# Designing a nanobody against a lipocalin-like protein

The target is a lipocalin-like domain-containing protein from Flavobacteriaceae.

Target sequence: MNKKILFFLFGIVLLGCAKNNPEEQLEHLTGYWEIDRVEITEDSVINYKVNATVDYIEFDGEEGFRKKVKPQFDGSYKTSEDIEEISAQIENDSLRLHYKTPFDEWTETVISAEEDKFSVLNRDGKIYHYTKFTSLLDENEEEK

Starting nanobody, numbered sequentially: EVQLVESGGGLVQAGGSLRLSCVASGIDISDFITAWYRQPPGNERDWVATIFGGAEIYADSVKGRFTVSRDNAKNTLYLQMNSLEPEDTATYYCWDYFYRIWGQGTLVTVSS

Computed backbone of the complex, before any changes:
């Protein structure tokens, strides 16, 4: 009888009505991400269709970084020396990302994070939506 | 019916304080992103402050002077405004991200 999956799914509903688990959110953040849209208000949204650069995020535990990369036709990434250090903290049941560079510090709060998308509330009051970046070479490499 | 109703606006002298309230009905604001915006006369609507979970974030122009808070038992969002300046004159609106709804606004006038 393969009904145990149904019991696990029902057991989570009461805990996550407003947002998904912050620890689960953190598990999804490592990867290559491109900006999809920025919500300023309900009636003021900036949409992005083609991006020359992509955000690479990597976490080892609660410490990580973000940097801009440029995907190349051959599947490689051209990167820069500019790195934003990130410290992830869970506070009041929300995942906080504390960014640091030599010139600035700021915090973003994760609204949601799933395998192929995440959204953050930025210090500027806007909501930034990202989608997972996947190149043609990355799709073919999953088979290997 | 889902509704947000702002109150507490009025006329106040520069340097004064005012507390705005936003009462929600038909939704539970404790679960989601709720924010204050303001529209100065003849201008676009500007973001003021947002509360989400335990995070409180503020526009640079109000940081240190304004405090956003939430009373979940009363389903009410507050904006405490201190050290008010004439540039704070605006209609203040409450907004909920989940339901994508605005309140009707409450006018704050700060005289010099």
């Amino acid at each position: 009888m393969n009904k145990k999956i149904l019991f696990f799914l029902f057991g989570i509903v009461l805990l996550g009505c407003a947002k998904n688990n912050p620890e689960e959110q953190l598990e999804h953040l490592t990867g290559y991400w491109e900006i999809d849209r920025v919500e300023i208000t309900e009636d003021s949204v900036i949409n992005y269709k083609v991006n020359a650069t992509v955000d690479y995020i990597e976490f080892d535990g609660e410490e990580g970084f973000r940097k801009k990369v440029k995907p190349q036709f051959d599947g490689s990434y051209k990167t820069s020396e500019d790195i934003e250090e990130i410290s992830a903290q869970i506070e009041n049941d929300s995942l906080r990302l504390h960014y640091k560079t030599p010139f600035d510090e700021w915090t973003e709060t994760v609204i949601s994070a799933e395998e192929d998308k995440f959204s953050v509330l930025n210090r500027d009051g806007k909501i930034y939506h990202y989608t997972k970046f996947t190149s043609l070479l990355d799709e073919n490499e999953e088979e290997k | 019916e889902v509704q947000l109703v702002e109150s507490g606006g009025g006329l106040v002298q520069a340097g004064g304080s005012l507390r705005l309230s936003c009462v929600a009905s038909g939704i539970d604001i404790s679960d989601f992103i709720t924010a204050w915006y303001r529209q100065p006369p003849g201008n676009e609507r500007d973001w003021v402050a947002t509360i989400f979970g335990g995070a409180e974030i503020y526009a640079d122009s109000v940081k240190g002077r304004f405090t956003v808070s939430r009373d979940n038992a009363k389903n009410t969002l507050y904006l405490q405004m201190n050290s008010l300046e004439p540039e704070d004159t605006a209609t203040y609106y409450c907004w909920d991200y989940f339901y994508r709804i605005w309140g009707q606004g409450t006018l704050v006038t700060v005289s010099s």

All structures and binding effects described here are computed predictions, not laboratory measurements.

## 1. What does A55D do in CDR2?

The swap is computed to be unfavorable. The binder's Ala55 only grazes the target's Arg96 and Thr109, and with aspartate the variant has no reliable pose. Despite the nearby arginine, this spot may prefer a nonpolar side chain.

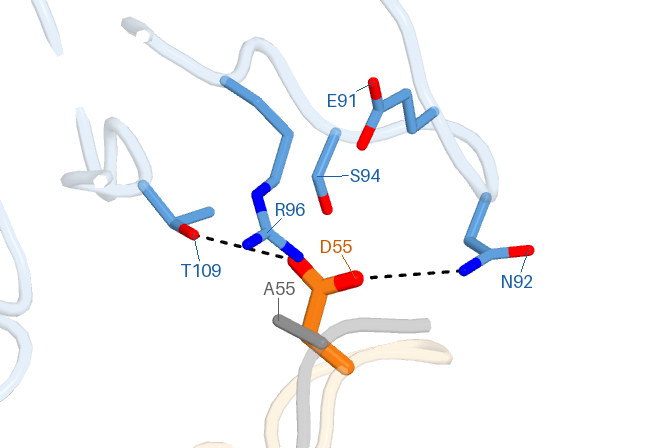
A55D near the target's Arg96 and Thr109, with the old side chain gray, the new one orange and target residues blue. The close-ups each come from a single predicted structure, whose polar contacts are dashed; the discussion ignores those that don't recur across predictions.

## 2. How does G53N fare in the same loop?

It is predicted to strengthen binding and becomes the current lead. Glycine merely brushes the target's Asn92 and Ser94. Asparagine hydrogen-bonds to Ser94 and, through backbone, to Arg96, probably anchoring CDR2 on this polar patch.

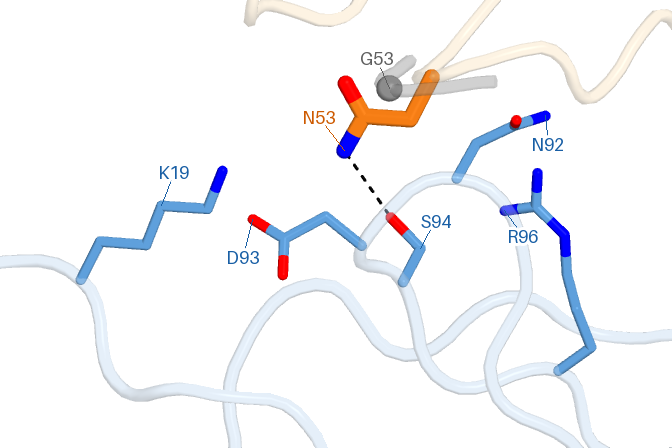
G53N among the target's Asn92, Asp93, Ser94 and Arg96.

## 3. What about G54A, next door?

The predicted effect is negative. Alanine rests against the target's Asn92, where glycine only skims Asn92 and Arg96. That closer contact does not explain the loss.

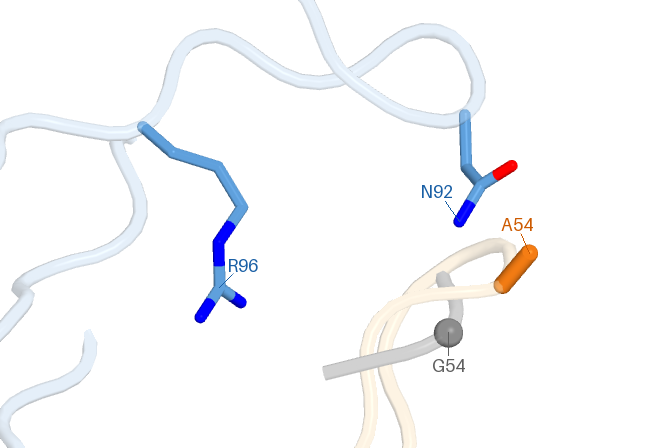
G54A beside the target's Asn92 and Arg96.

## 4. Where does T34V/F52Y/I57T lead?

This variant is expected to be a much weaker binder. It has no dependable pose. In the current lead, CDR1's Thr34 makes no steady contact, while CDR2's Phe52 covers the target's Thr109 and Ile111, and its Ile57 meets Leu121. Adding hydroxyls at those largely nonpolar contacts may be costly.

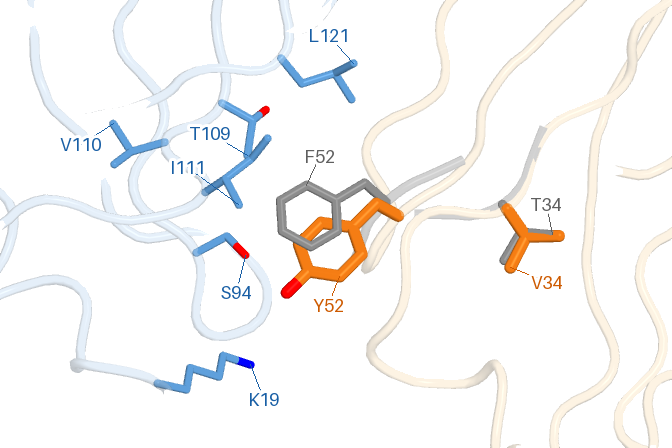
F52Y and T34V, overlaid on the earlier pose, with the target's Thr109, Ile111 and Leu121.

## 5. What happens with A55G?

It is expected to hurt badly, and no convincing pose emerges. Glycine removes the methyl group near the target's Arg96 and Thr109, and may also loosen the loop.

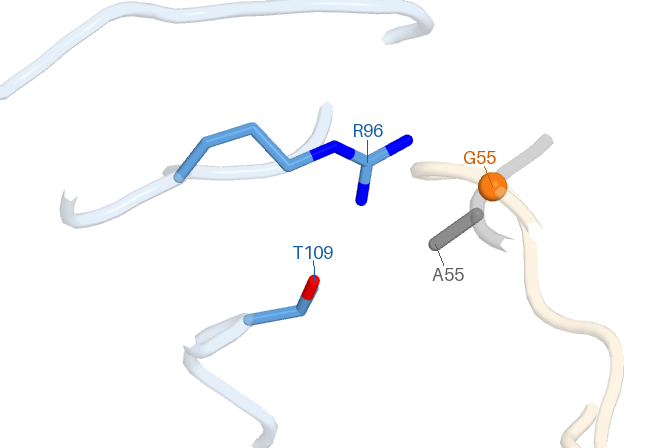
A55G, overlaid on the earlier pose, near the target's Arg96 and Thr109.

## 6. How does D28T/G54A/A55V/Y97W compare?

The combination is computed to be favorable, so all four swaps carry forward. In CDR2, Val55 settles against the target's Arg96, Ala54 meets Asn92, and Asn53 gains a hydrogen bond to the Asp93 backbone. In CDR3, Trp97 gives up tyrosine's hydrogen bond to the target's Glu39 but adds Ile40 to its contacts with Glu39 and Ile127. CDR1's position 28 still makes no steady contact.

G54A alone was predicted to hurt, so the other swaps may offset it or change its setting.

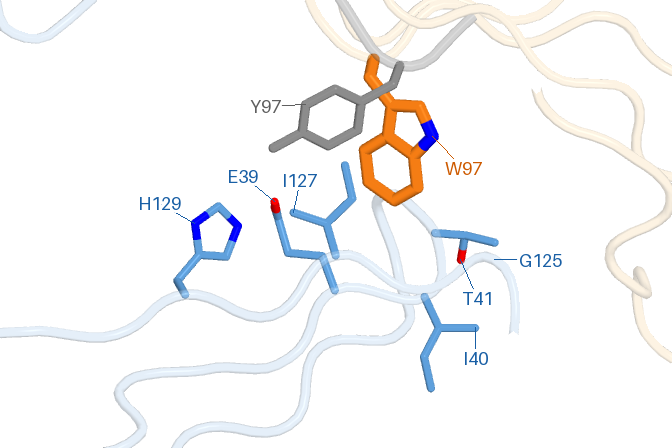
Y97W beside the target's Glu39, Ile40 and Ile127.

## 7. What comes of I33V/F52L/W97V?

Binding is predicted to weaken sharply. The binder's Val33, in CDR1, and Leu52 keep their predecessors' partners, the target's Ile111 and, for Leu52, Thr109. Val97 holds Ile127 but loses Glu39 and Ile40. Removing two aromatic rings may leave the surface poorly filled.

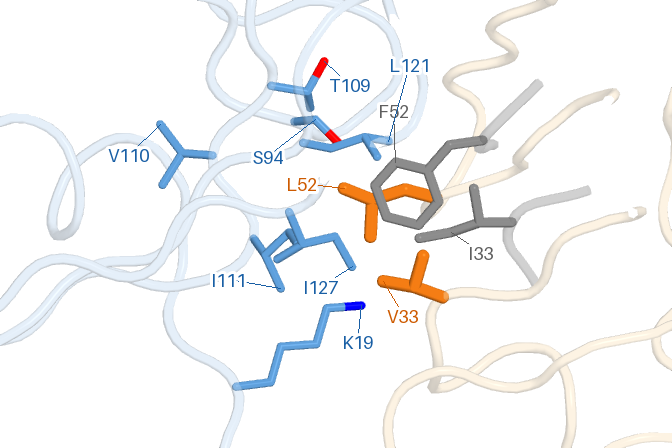
F52L and I33V with the target's Thr109, Ile111 and Ile127.

## 8. And N53D/I57L/W97T/R100T?

The predicted effect is strongly negative, with no trustworthy pose. In the current lead, Asn53 hydrogen-bonds to the target's Lys19, Ser94 and Asp93 backbone, and CDR3's Arg100 forms a salt bridge with Glu39. The swaps put a negative charge near Asp93, remove that bridge, drop the ring at 97 and reshape the side chain facing Leu121. Any of these could contribute.

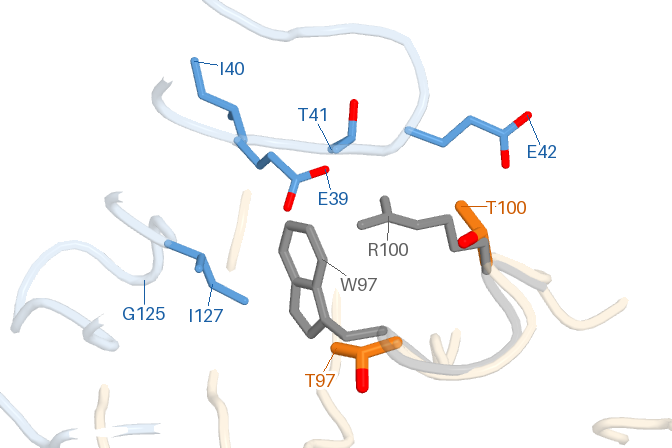
W97T and R100T, overlaid on the earlier pose, with the target's Glu39, Glu42 and Ile127.

## 9. What is the effect of F32N/I57V/W97H/Y99N?

These swaps are expected to help, and the variant becomes the current lead. The binder's Val57 keeps the target's Leu121 and adds Arg123, while His97 retains only Ile127. Positions 32 (CDR1) and 99 (CDR3) have no steady contact before or after.

Elsewhere, the binder's Ile33 reaches Ile127, Trp95 meets Thr41, and Ala54 forms a backbone hydrogen bond with Asn92. The interface may seat better overall, but no single swap can take the credit.

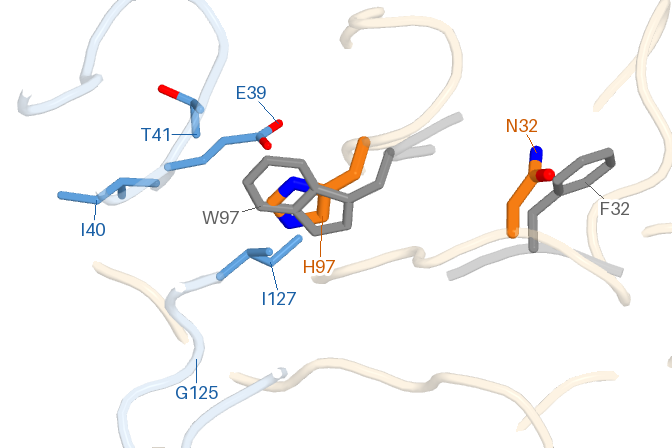
W97H and F32N with the target's Glu39, Ile40 and Ile127.

## 10. How does CDR2 respond to T50A/F52L/V55I/Y58W?

The result is computed to be highly unfavorable. The binder's Ala50 nearly loses the target's Leu121, Leu52 loses Ile111, and Ile55 trades Thr109 for Glu91. Trp58, like tyrosine, only brushes Arg123. With Val57 also leaving Leu121, thinner hydrophobic coverage is a plausible cause.

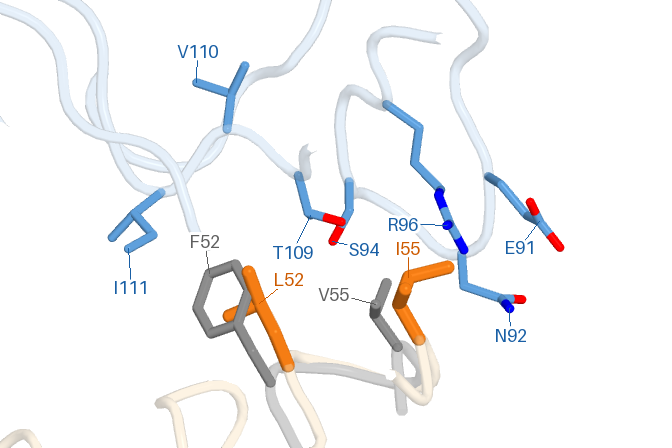
V55I and F52L near the target's Glu91, Arg96, Thr109 and Ile111.

## 11. What does A54S/W95I/R100K bring?

A weaker binder is expected. Ser54 still touches the target's Asn92 but lacks the backbone hydrogen bond. In CDR3, Trp95 lay across the target's Thr41 and Glu42, whereas isoleucine hardly reaches Glu42, perhaps for lack of a broad ring. Lys100 also meets Glu42 more loosely than arginine did.

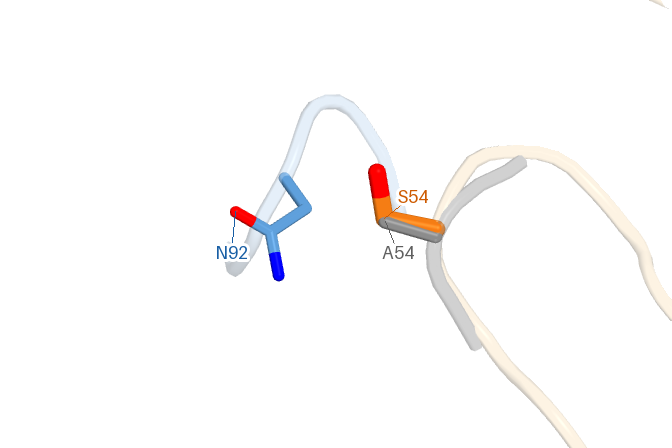
A54S beside the target's Asn92.

## 12. How does N53Q/V55D/V57E/W95F turn out?

It is predicted to weaken binding greatly, leaving no credible pose. Acids replace the valines facing the target's Arg96, Thr109, Leu121 and Arg123, and burying their charges may be expensive. The binder's Gln53 may also overshoot Asp93 and Ser94, while Phe95 offers Thr41 and Glu42 a smaller ring.

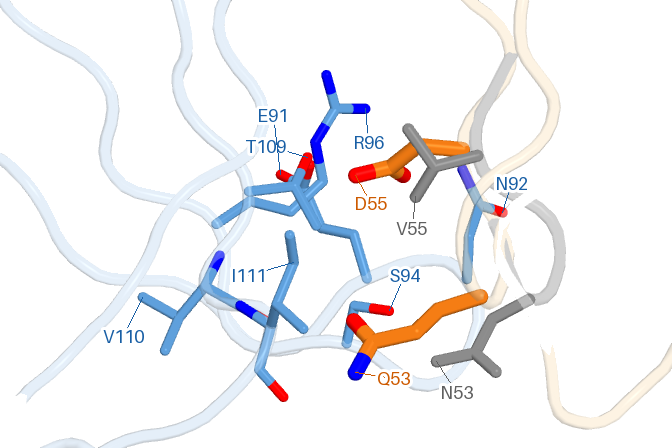
V55D and N53Q, overlaid on the earlier pose, with the target's Ser94, Arg96 and Thr109.

## 13. What follows from I33P/N53G/V57L/R100W?

The predicted effect is markedly negative. The binder's Pro33 and Leu57 keep the same partners, and Trp100 adds contact with the target's Val45 and a hydrogen bond to Glu39. However, Gly53 loses the hydrogen bonds to Asp93 and Ser94, and Ala54 its bond to Asn92. Releasing that anchor probably matters, consistent with G53N on its own.

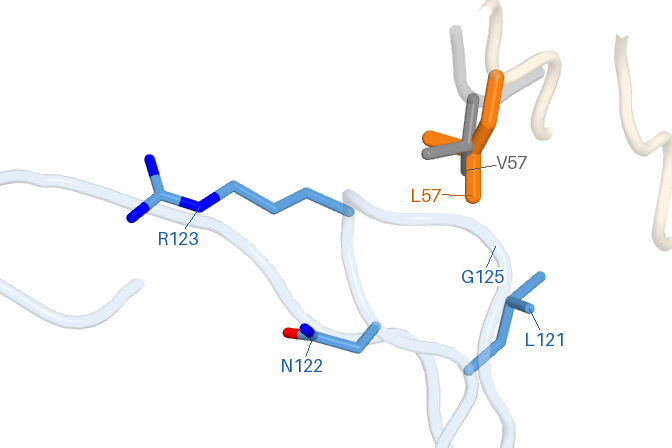
V57L near the target's Leu121 and Arg123.

## 14. Where does I33V/A54L/R100K land?

This variant is expected to be a stronger binder and takes over as the current lead. Leu54 keeps the backbone hydrogen bond to the target's Asn92 and extends its contact to Asp93. Val33 still meets the target's Ile111 and Ile127, and Lys100 still meets Glu42. Leucine's reach is a plausible, though not isolated, source of the gain.

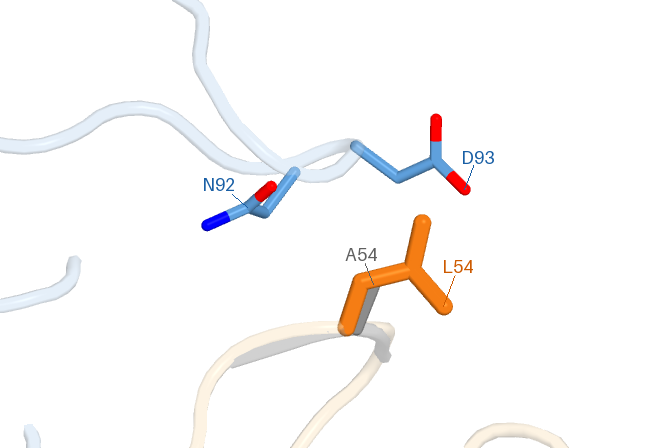
A54L beside the target's Asn92 and Asp93.

## 15. What does F52Y/L54G/H97Y/K100R change?

It is expected to hurt substantially. Gly54 loses the backbone hydrogen bond to the target's Asn92, the binder's Asn53 lets go of Asp93, and Arg100 only skims Glu42. Tyr52 keeps phenylalanine's partners. Tyr97 exchanges histidine's hydrogen bond to the target's Glu39 for bonds to the Ile40 and Gly125 backbones, apparently too little to offset the losses.

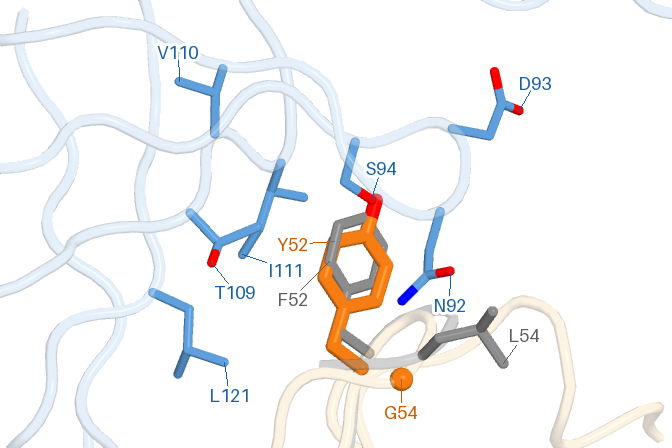
F52Y and L54G with the target's Asn92, Asp93, Thr109 and Ile111.

## What does this target want from a binder?

The best design is variant 14, with a confidently modelled interface and much stronger predicted binding than the start.

Its sequence: EVQLVESGGGLVQAGGSLRLSCVASGITISDNVTAWYRQPPGNERDWVATIFNLVEVYADSVKGRFTVSRDNAKNTLYLQMNSLEPEDTATYYCWDHFNKIWGQGTLVTVSS

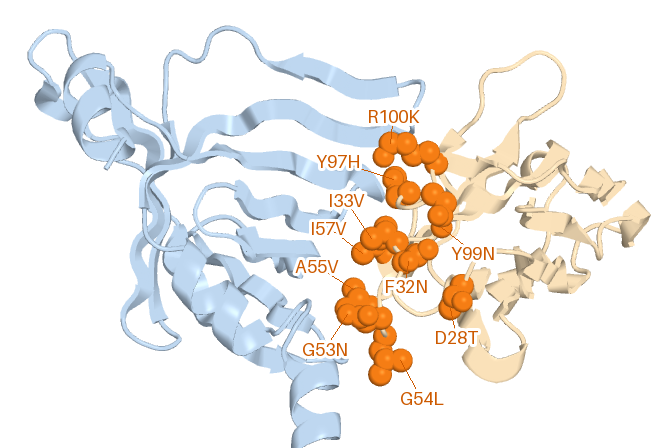
The final complex, with the target pale blue, the binder pale orange and side chains that differ from the start as orange spheres.

The predictions favor a CDR2 anchored on the target's Asn92, Asp93 and Ser94, with Asn53 supplying hydrogen bonds and Leu54 lying alongside. They also favor largely nonpolar cover nearby: the binder's Val55 against Arg96 and Thr109, Phe52 over Thr109 and Ile111, Val33 on Ile111 and Ile127, and Thr50 and Val57 on Leu121.

Along the target's Glu39 to Glu42 stretch, the favored partners are broad Trp95, a ring at 97 such as hydrogen-bonding histidine, and a positive side chain at 100. Framework residues Tyr37 and Trp102 meet the target's Thr41, and Trp47 meets Asp124 and Gly125, though none was varied.

The clearest things to avoid are aspartate or glycine at binder position 55 and glycine at 53. Replacing Phe52 or Trp95, or putting a polar residue at 57, also accompanies weaker predicted binding, but those changes were tested only in combinations.